User: The target is the reverse transcriptase RNase H-like domain-containing protein from Austropuccinia psidii MF-1.

Target sequence: MTVERVKAFESLRQAWTTAPLLLIPDFKFPFKLYIDASGDGLGPALHQAQIINYKPVEEPICFISRQIKPTEARFGDSQMECLCLVWAFEKVSYFLERCVFEVITDCTSVKSLLNMKTLNRNMLRWQKAIQEYRGNMTIVHKIQMD

Starting minibinder: SKEEAFMSILENAEIMGEAIQQFQEDMAKRAEEGQDEEEKEVDRQLLMLMIRWLIQYLKMMIEILQQ

Predicted starting complex, target first:
Amino acid sequence: MTVERVKAFESLRQAWTTAPLLLIPDFKFPFKLYIDASGDGLGPALHQAQIINYKPVEEPICFISRQIKPTEARFGDSQMECLCLVWAFEKVSYFLERCVFEVITDCTSVKSLLNMKTLNRNMLRWQKAIQEYRGNMTIVHKIQMD
Amino acid sequence: SKEEAFMSILENAEIMGEAIQQFQEDMAKRAEEGQDEEEKEVDRQLLMLMIRWLIQYLKMMIEILQQ
């Protein structure tokens, strides 16, 4: 028992010291929120570009993910992208509220949602959630050259 | 300057502490509203990461004071 507890402690310490280091957020620099959604799950990533030794450095701050719920399985790709953004806001809003940030996406779904005139209940709810960040958010569309 | 770096780290640590406190309060509310276990686990993992960030900033303050 006591010997096994010492071994368990050393295993935890080794795992902690080998864990990858993530960039520590600095609220003087803007964040980047990468949107990634699929039919199986949501996997957004929060990055930050900081100036370190007078050079720009961009590194991930955190990754979060969850599986698609049964009620979400019927969503198309555009709806999944918007759901991913709204969910990411829910999880990291406490950092995004204090600075400017970019939303990096490879499709136009979020921009289209913000400009739509006719919205169903889900789309209206998502539009309202995204509009709360209008003052400090910029939507950036990744360009694919293939 | 060292004083500007120290104050910047202190300000950043205060922002992180406030974010952690607010996140804990909202996390408790979500749990009362009937979160599923997957959403609870995501909340727990993010909270642990936020605390880890604050601890690292506090270590930086201690190192600065020792200079």

Expert: All structures and binding effects described here are computed predictions, not laboratory measurements.

User: Evaluate the effect of D26L+L46K on the binder's affinity.

Expert: Predicted affinity decreases sharply. Binder Asp26 originally hydrogen-bonds to target Tyr94, and binder Leu46 rests against target Lys91. The mutant cannot be placed reliably, so neither mutation can be singled out.

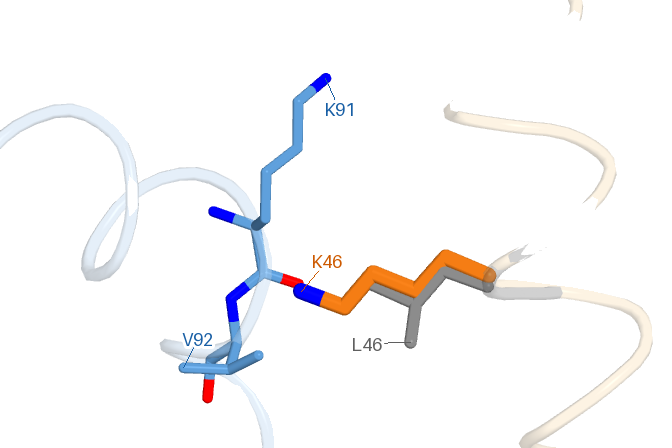
L46K overlaid on the earlier pose near target Lys91 and Val92, with the old side chain gray, the new orange and target residues blue. Only one of the repeated predictions is pictured each time, with dashes for its possible hydrogen bonds; some don't hold up in repeat predictions, and the text doesn't count them.

User: Does S8W+N12L+Q35W hold the target more firmly than the starting design?

Expert: No, far less firmly in the prediction, with no dependable pose. Binder Ser8 hydrogen-bonds to target Lys28 and binder Asn12 to the backbone of target Pro25 and Phe27, while Gln35 in the binder's loop is peripheral. Hydrophobic replacements plausibly sacrifice those polar contacts.

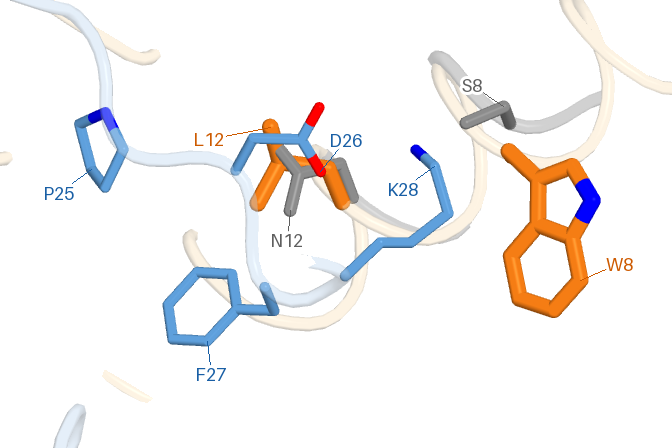
N12L and S8W overlaid on the earlier pose beside target Pro25 through Lys28.

User: Predict which way F23L+L46R shifts affinity.

Expert: Upward; predicted affinity rises, and this becomes the working design. Binder Leu23 keeps the phenylalanine's contact with target Tyr94. Binder Arg46 still lies against target Lys91, but also hydrogen-bonds to its backbone and reaches Ile64, suggesting that a hydrogen-bond donor can be useful here.

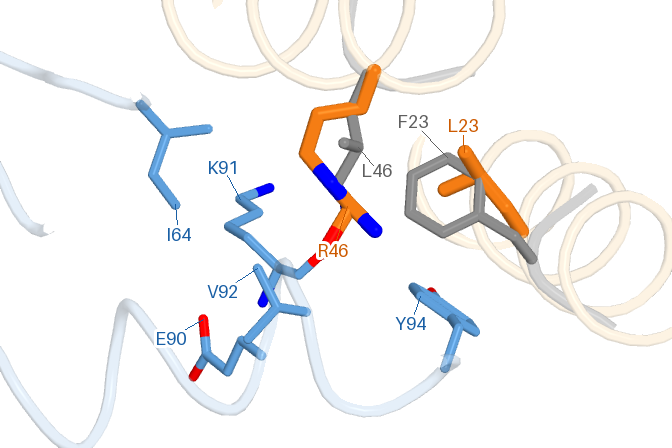
L46R and F23L with target Ile64, Lys91 and Tyr94.

User: What's the verdict on S8T+L23S+E39A?

Expert: Unfavorable, with much weaker predicted binding and no trustworthy placement. Alanine cannot reproduce binder Glu39's salt bridges to target Arg66 and Lys91 or its hydrogen bond to Trp87. The other mutations may also disturb contacts with target Lys28 and Tyr94.

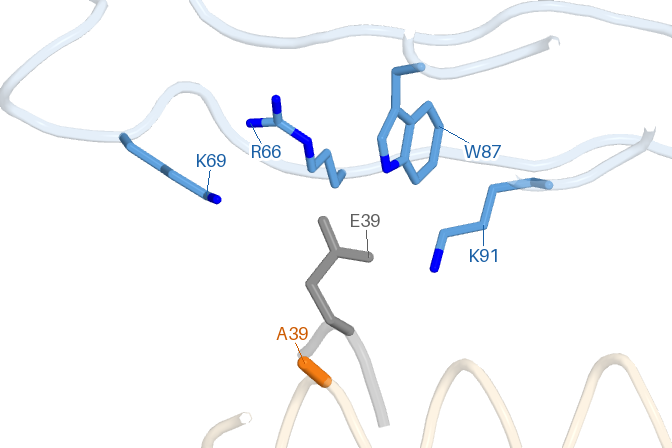
E39A overlaid on the earlier pose near target Arg66, Trp87 and Lys91.

User: How does M48R+R52F stack up against the working design?

Expert: Far behind it on predicted binding, without a reliable pose. Binder Met48 has no consistent partner and binder Arg52 only grazes target Leu21, so the contacts don't explain the loss.

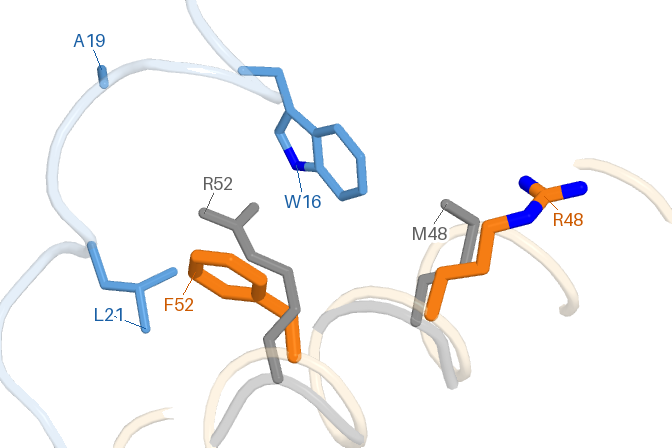
M48R and R52F overlaid on the earlier pose near target Trp16, Ala19 and Leu21.

User: Evaluate the effect of R52W+W53Y on affinity.

Expert: Predicted affinity increases, and both mutations carry forward. On the binder's second helix, Tyr53 keeps the tryptophan's contacts with target Pro25, Ile61 and Phe95, adding Ile24 and a hydrogen bond to the Ile61 backbone. Binder Trp52 merely brushes target Thr17. The tyrosine looks the likelier contributor, though its effect is not isolated.

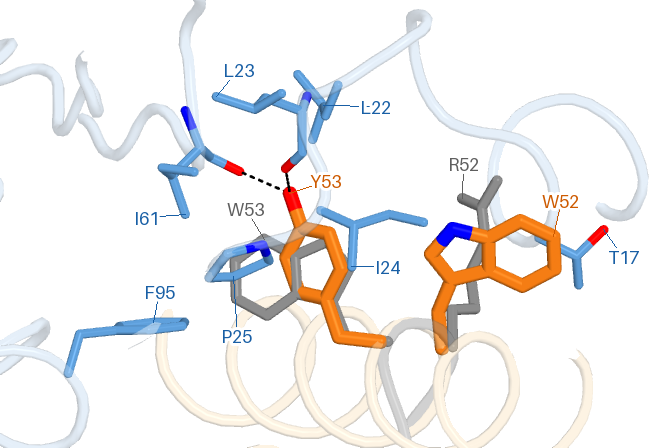
W53Y and R52W with target Thr17, Ile24, Pro25, Ile61 and Phe95.

User: Does I15M+Y57F leave the target bound more firmly?

Expert: No, much less firmly, as modelled. Binder Met15 touches target Phe27 and Arg98 just as isoleucine does. Binder Phe57 sits against target Ile24 and Pro25 but lacks the hydroxyl that bonds to the Pro25 backbone, which may be the costly change.

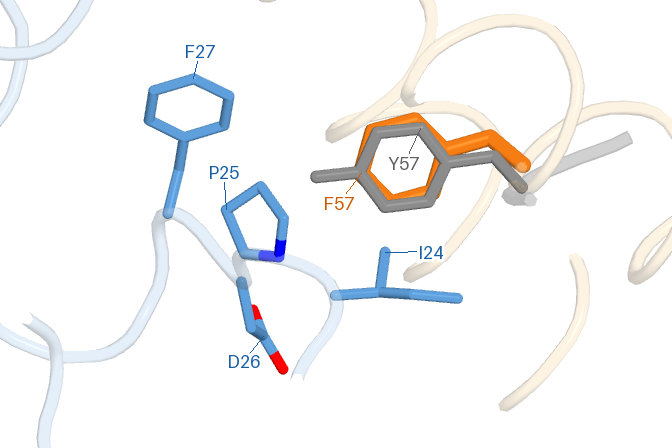
Y57F with target Ile24 and Pro25.

User: Which way does E18D+L23V+D26S shift affinity?

Expert: Neither way; predicted affinity is about unchanged, and the working design stays. Binder Asp18 preserves the salt bridge to target Arg98, and binder Val23 still meets target Tyr94. Binder Ser26 gives up the hydrogen bond to that tyrosine, suggesting the bond is dispensable.

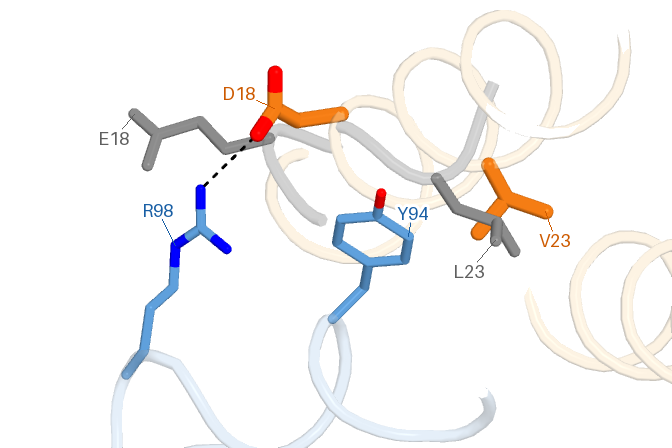
L23V and E18D with target Tyr94 and Arg98.

User: What's the verdict on D26N+D43L?

Expert: Strongly unfavorable for predicted binding. Binder Asn26 still hydrogen-bonds to target Tyr94, but binder Leu43 forfeits the salt bridge to target Lys91. Binder Arg30 also loses its bonds to target Glu90 and Tyr94, but the previous mutant tolerates that, so the missing charge at 43 is the likelier cause.

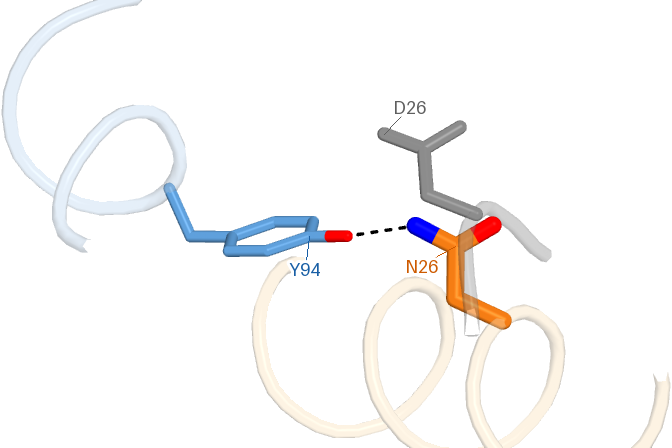
D26N with target Tyr94.

User: How does I15Y+M16L compare with the working design?

Expert: Behind it on predicted binding. Binder Tyr15 adds hydrogen bonds to the target backbone at Tyr94, Phe95, Glu97 and Arg98, while binder Leu16 keeps target Phe27 but loses methionine's contact with Phe95. The new bonds may not compensate for poorer hydrophobic packing.

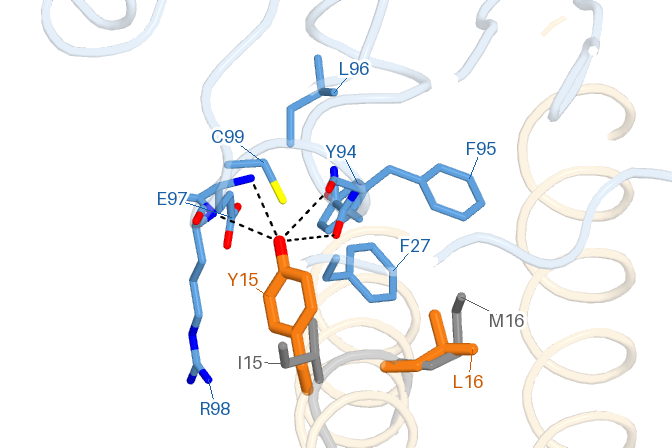
I15Y and M16L with target Phe27, Tyr94, Phe95, Glu97 and Arg98.

User: Evaluate what A19L+Q56A does to affinity.

Expert: Computed affinity decreases. Binder Leu19 adds target Phe27 to alanine's contact with Tyr94, and binder Ala56 touches target Ile24 as glutamine does. These contacts offer no clear reason for the decline.

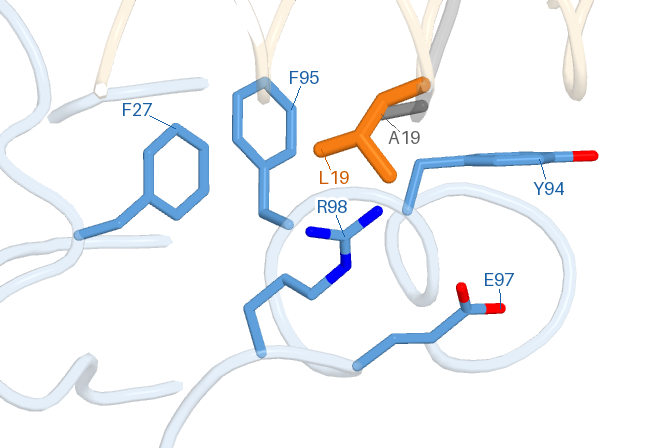
A19L with target Phe27 and Tyr94.

User: I'm curious whether D26E+D43E+Y57F grips the target more firmly.

Expert: No, the predicted grip is far weaker, and the pose is uncertain. The binder's acids facing target Tyr94 and Lys91 keep their charge but grow longer, which may spoil their fit. The hydroxyl that bonds to target Pro25 is also missing again.

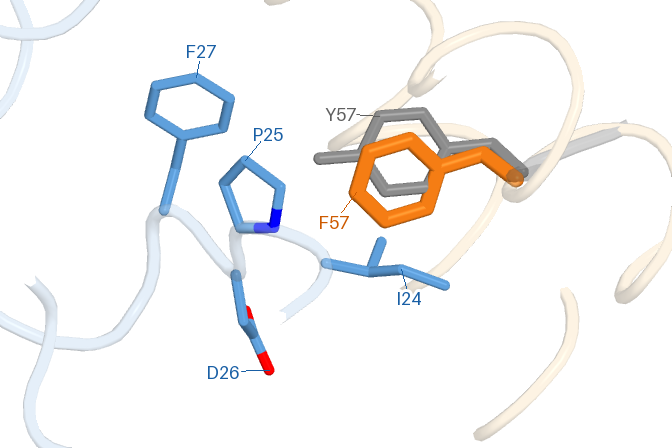
Y57F overlaid on the earlier pose near target Ile24 and Pro25.

User: Predict the direction in which M48W+Y57L moves affinity.

Expert: Downward; affinity is expected to drop. Binder Trp48 loses the contact that methionine makes with target Trp16 in the working design. Binder Leu57 stays against target Ile24 but, like phenylalanine, has no side-chain donor for the Pro25 backbone. Either loss could matter.

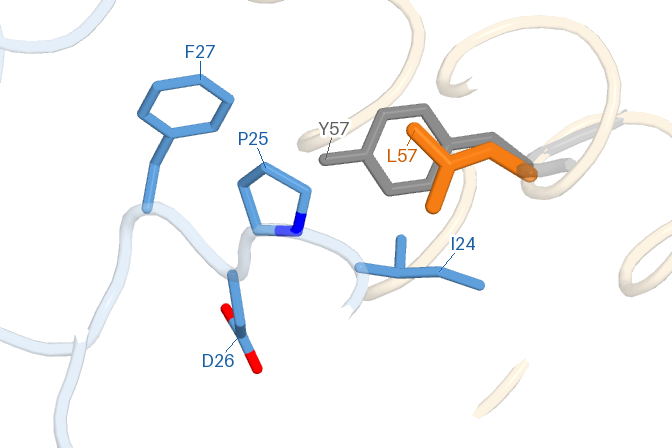
Y57L with target Ile24 and Pro25.

User: What's the verdict on E18Q+Y53M?

Expert: Neutral. Predicted binding is about the same, so neither mutation is kept. Binder Gln18 loses the salt bridge to target Arg98. Binder Met53 retains target Pro25 and Phe95 but releases Ile61 and Ile24, the latter now met by binder Trp52. Neither that salt bridge nor the hydrogen bond to target Ile61 appears essential.

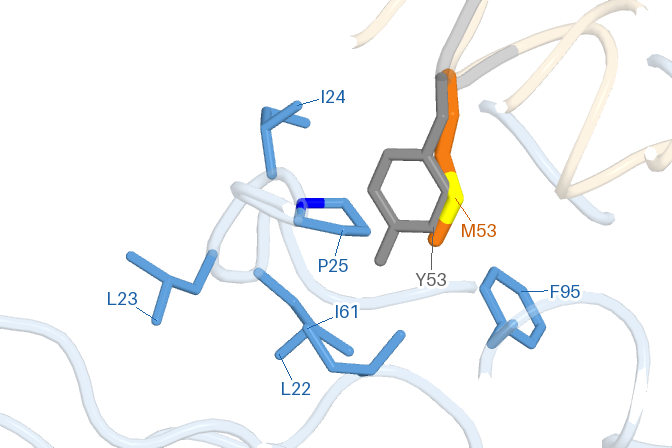
Y53M with target Ile24, Pro25, Ile61 and Phe95.

User: How does L23Y+D36N stack up against the working design?

Expert: Far behind it in the prediction, with no settled placement. Binder Leu23 lies against target Tyr94, whereas Asp36 in the binder's loop only skims target Lys69. A larger, more polar side chain at 23 may fit poorly.

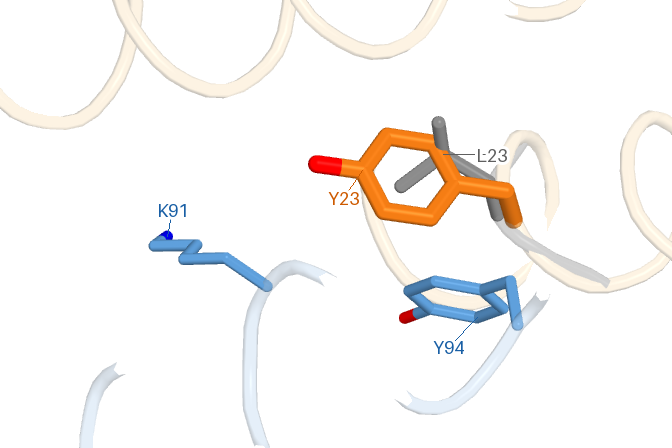
L23Y overlaid on the earlier pose near target Lys91 and Tyr94.

User: Evaluate the effect of E14I+R46H+W52R on affinity.

Expert: Predicted affinity increases, making this the working design. Binder His46 trades arginine's contacts with target Cys62, Phe63 and Ile64 for packing against Phe95 and a hydrogen bond to the Lys91 backbone. The restored binder Arg52 bonds to the backbone of target Thr17 and Ala19 and leans on Leu21, where tryptophan made little contact. Binder position 14 has no steady partner before or after, while binder Glu38 gains a salt bridge to target Arg13. The gain may be shared among these changes.

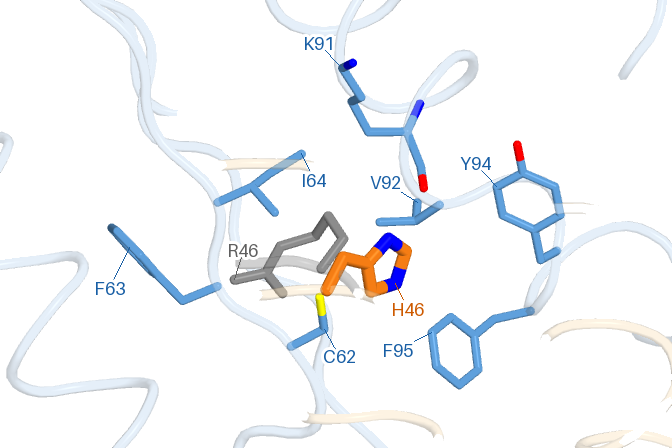
R46H with target Cys62, Phe63, Ile64, Lys91 and Phe95.

User: Which design is best overall?

Expert: This last mutant, which is predicted to bind far better than the start and has a confidently modelled interface. Its net mutations are E14I+F23L+L46H+W53Y.

Final sequence: SKEEAFMSILENAIIMGEAIQQLQEDMAKRAEEGQDEEEKEVDRQHLMLMIRYLIQYLKMMIEILQQ

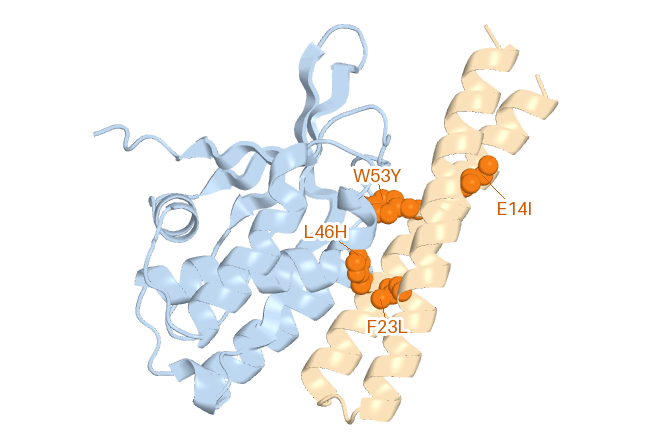
The final complex, with the target pale blue, the binder pale orange and side chains that differ from the start as orange spheres.

User: What does this target want from a binder?

Expert: The predictions favor hydrophobic packing supported by well-placed polar groups, though every mutant combines changes, so individual roles are inferred.

Along target Ile24 to Lys28, they favor hydrogen bonds from binder Ser8, Asn12 and especially Tyr57. Around target Phe27, Tyr94 and Phe95, they favor nonpolar binder residues: Ile15, Met16, a small Ala19, and leucine or valine at 23. Target Arg13, Arg66 and Lys91 suit the binder's acidic Glu38, Glu39 and Asp43. Binder His46, Arg52 and Tyr53 combine packing with bonds to the target backbone, although 53 tolerates methionine, and 18 and 26 also allow some change.

The predictions argue against removing the binder's Tyr57 hydroxyl, neutralizing its acids at 39 or 43, placing large hydrophobic residues at 8 and 12, or making 23 polar.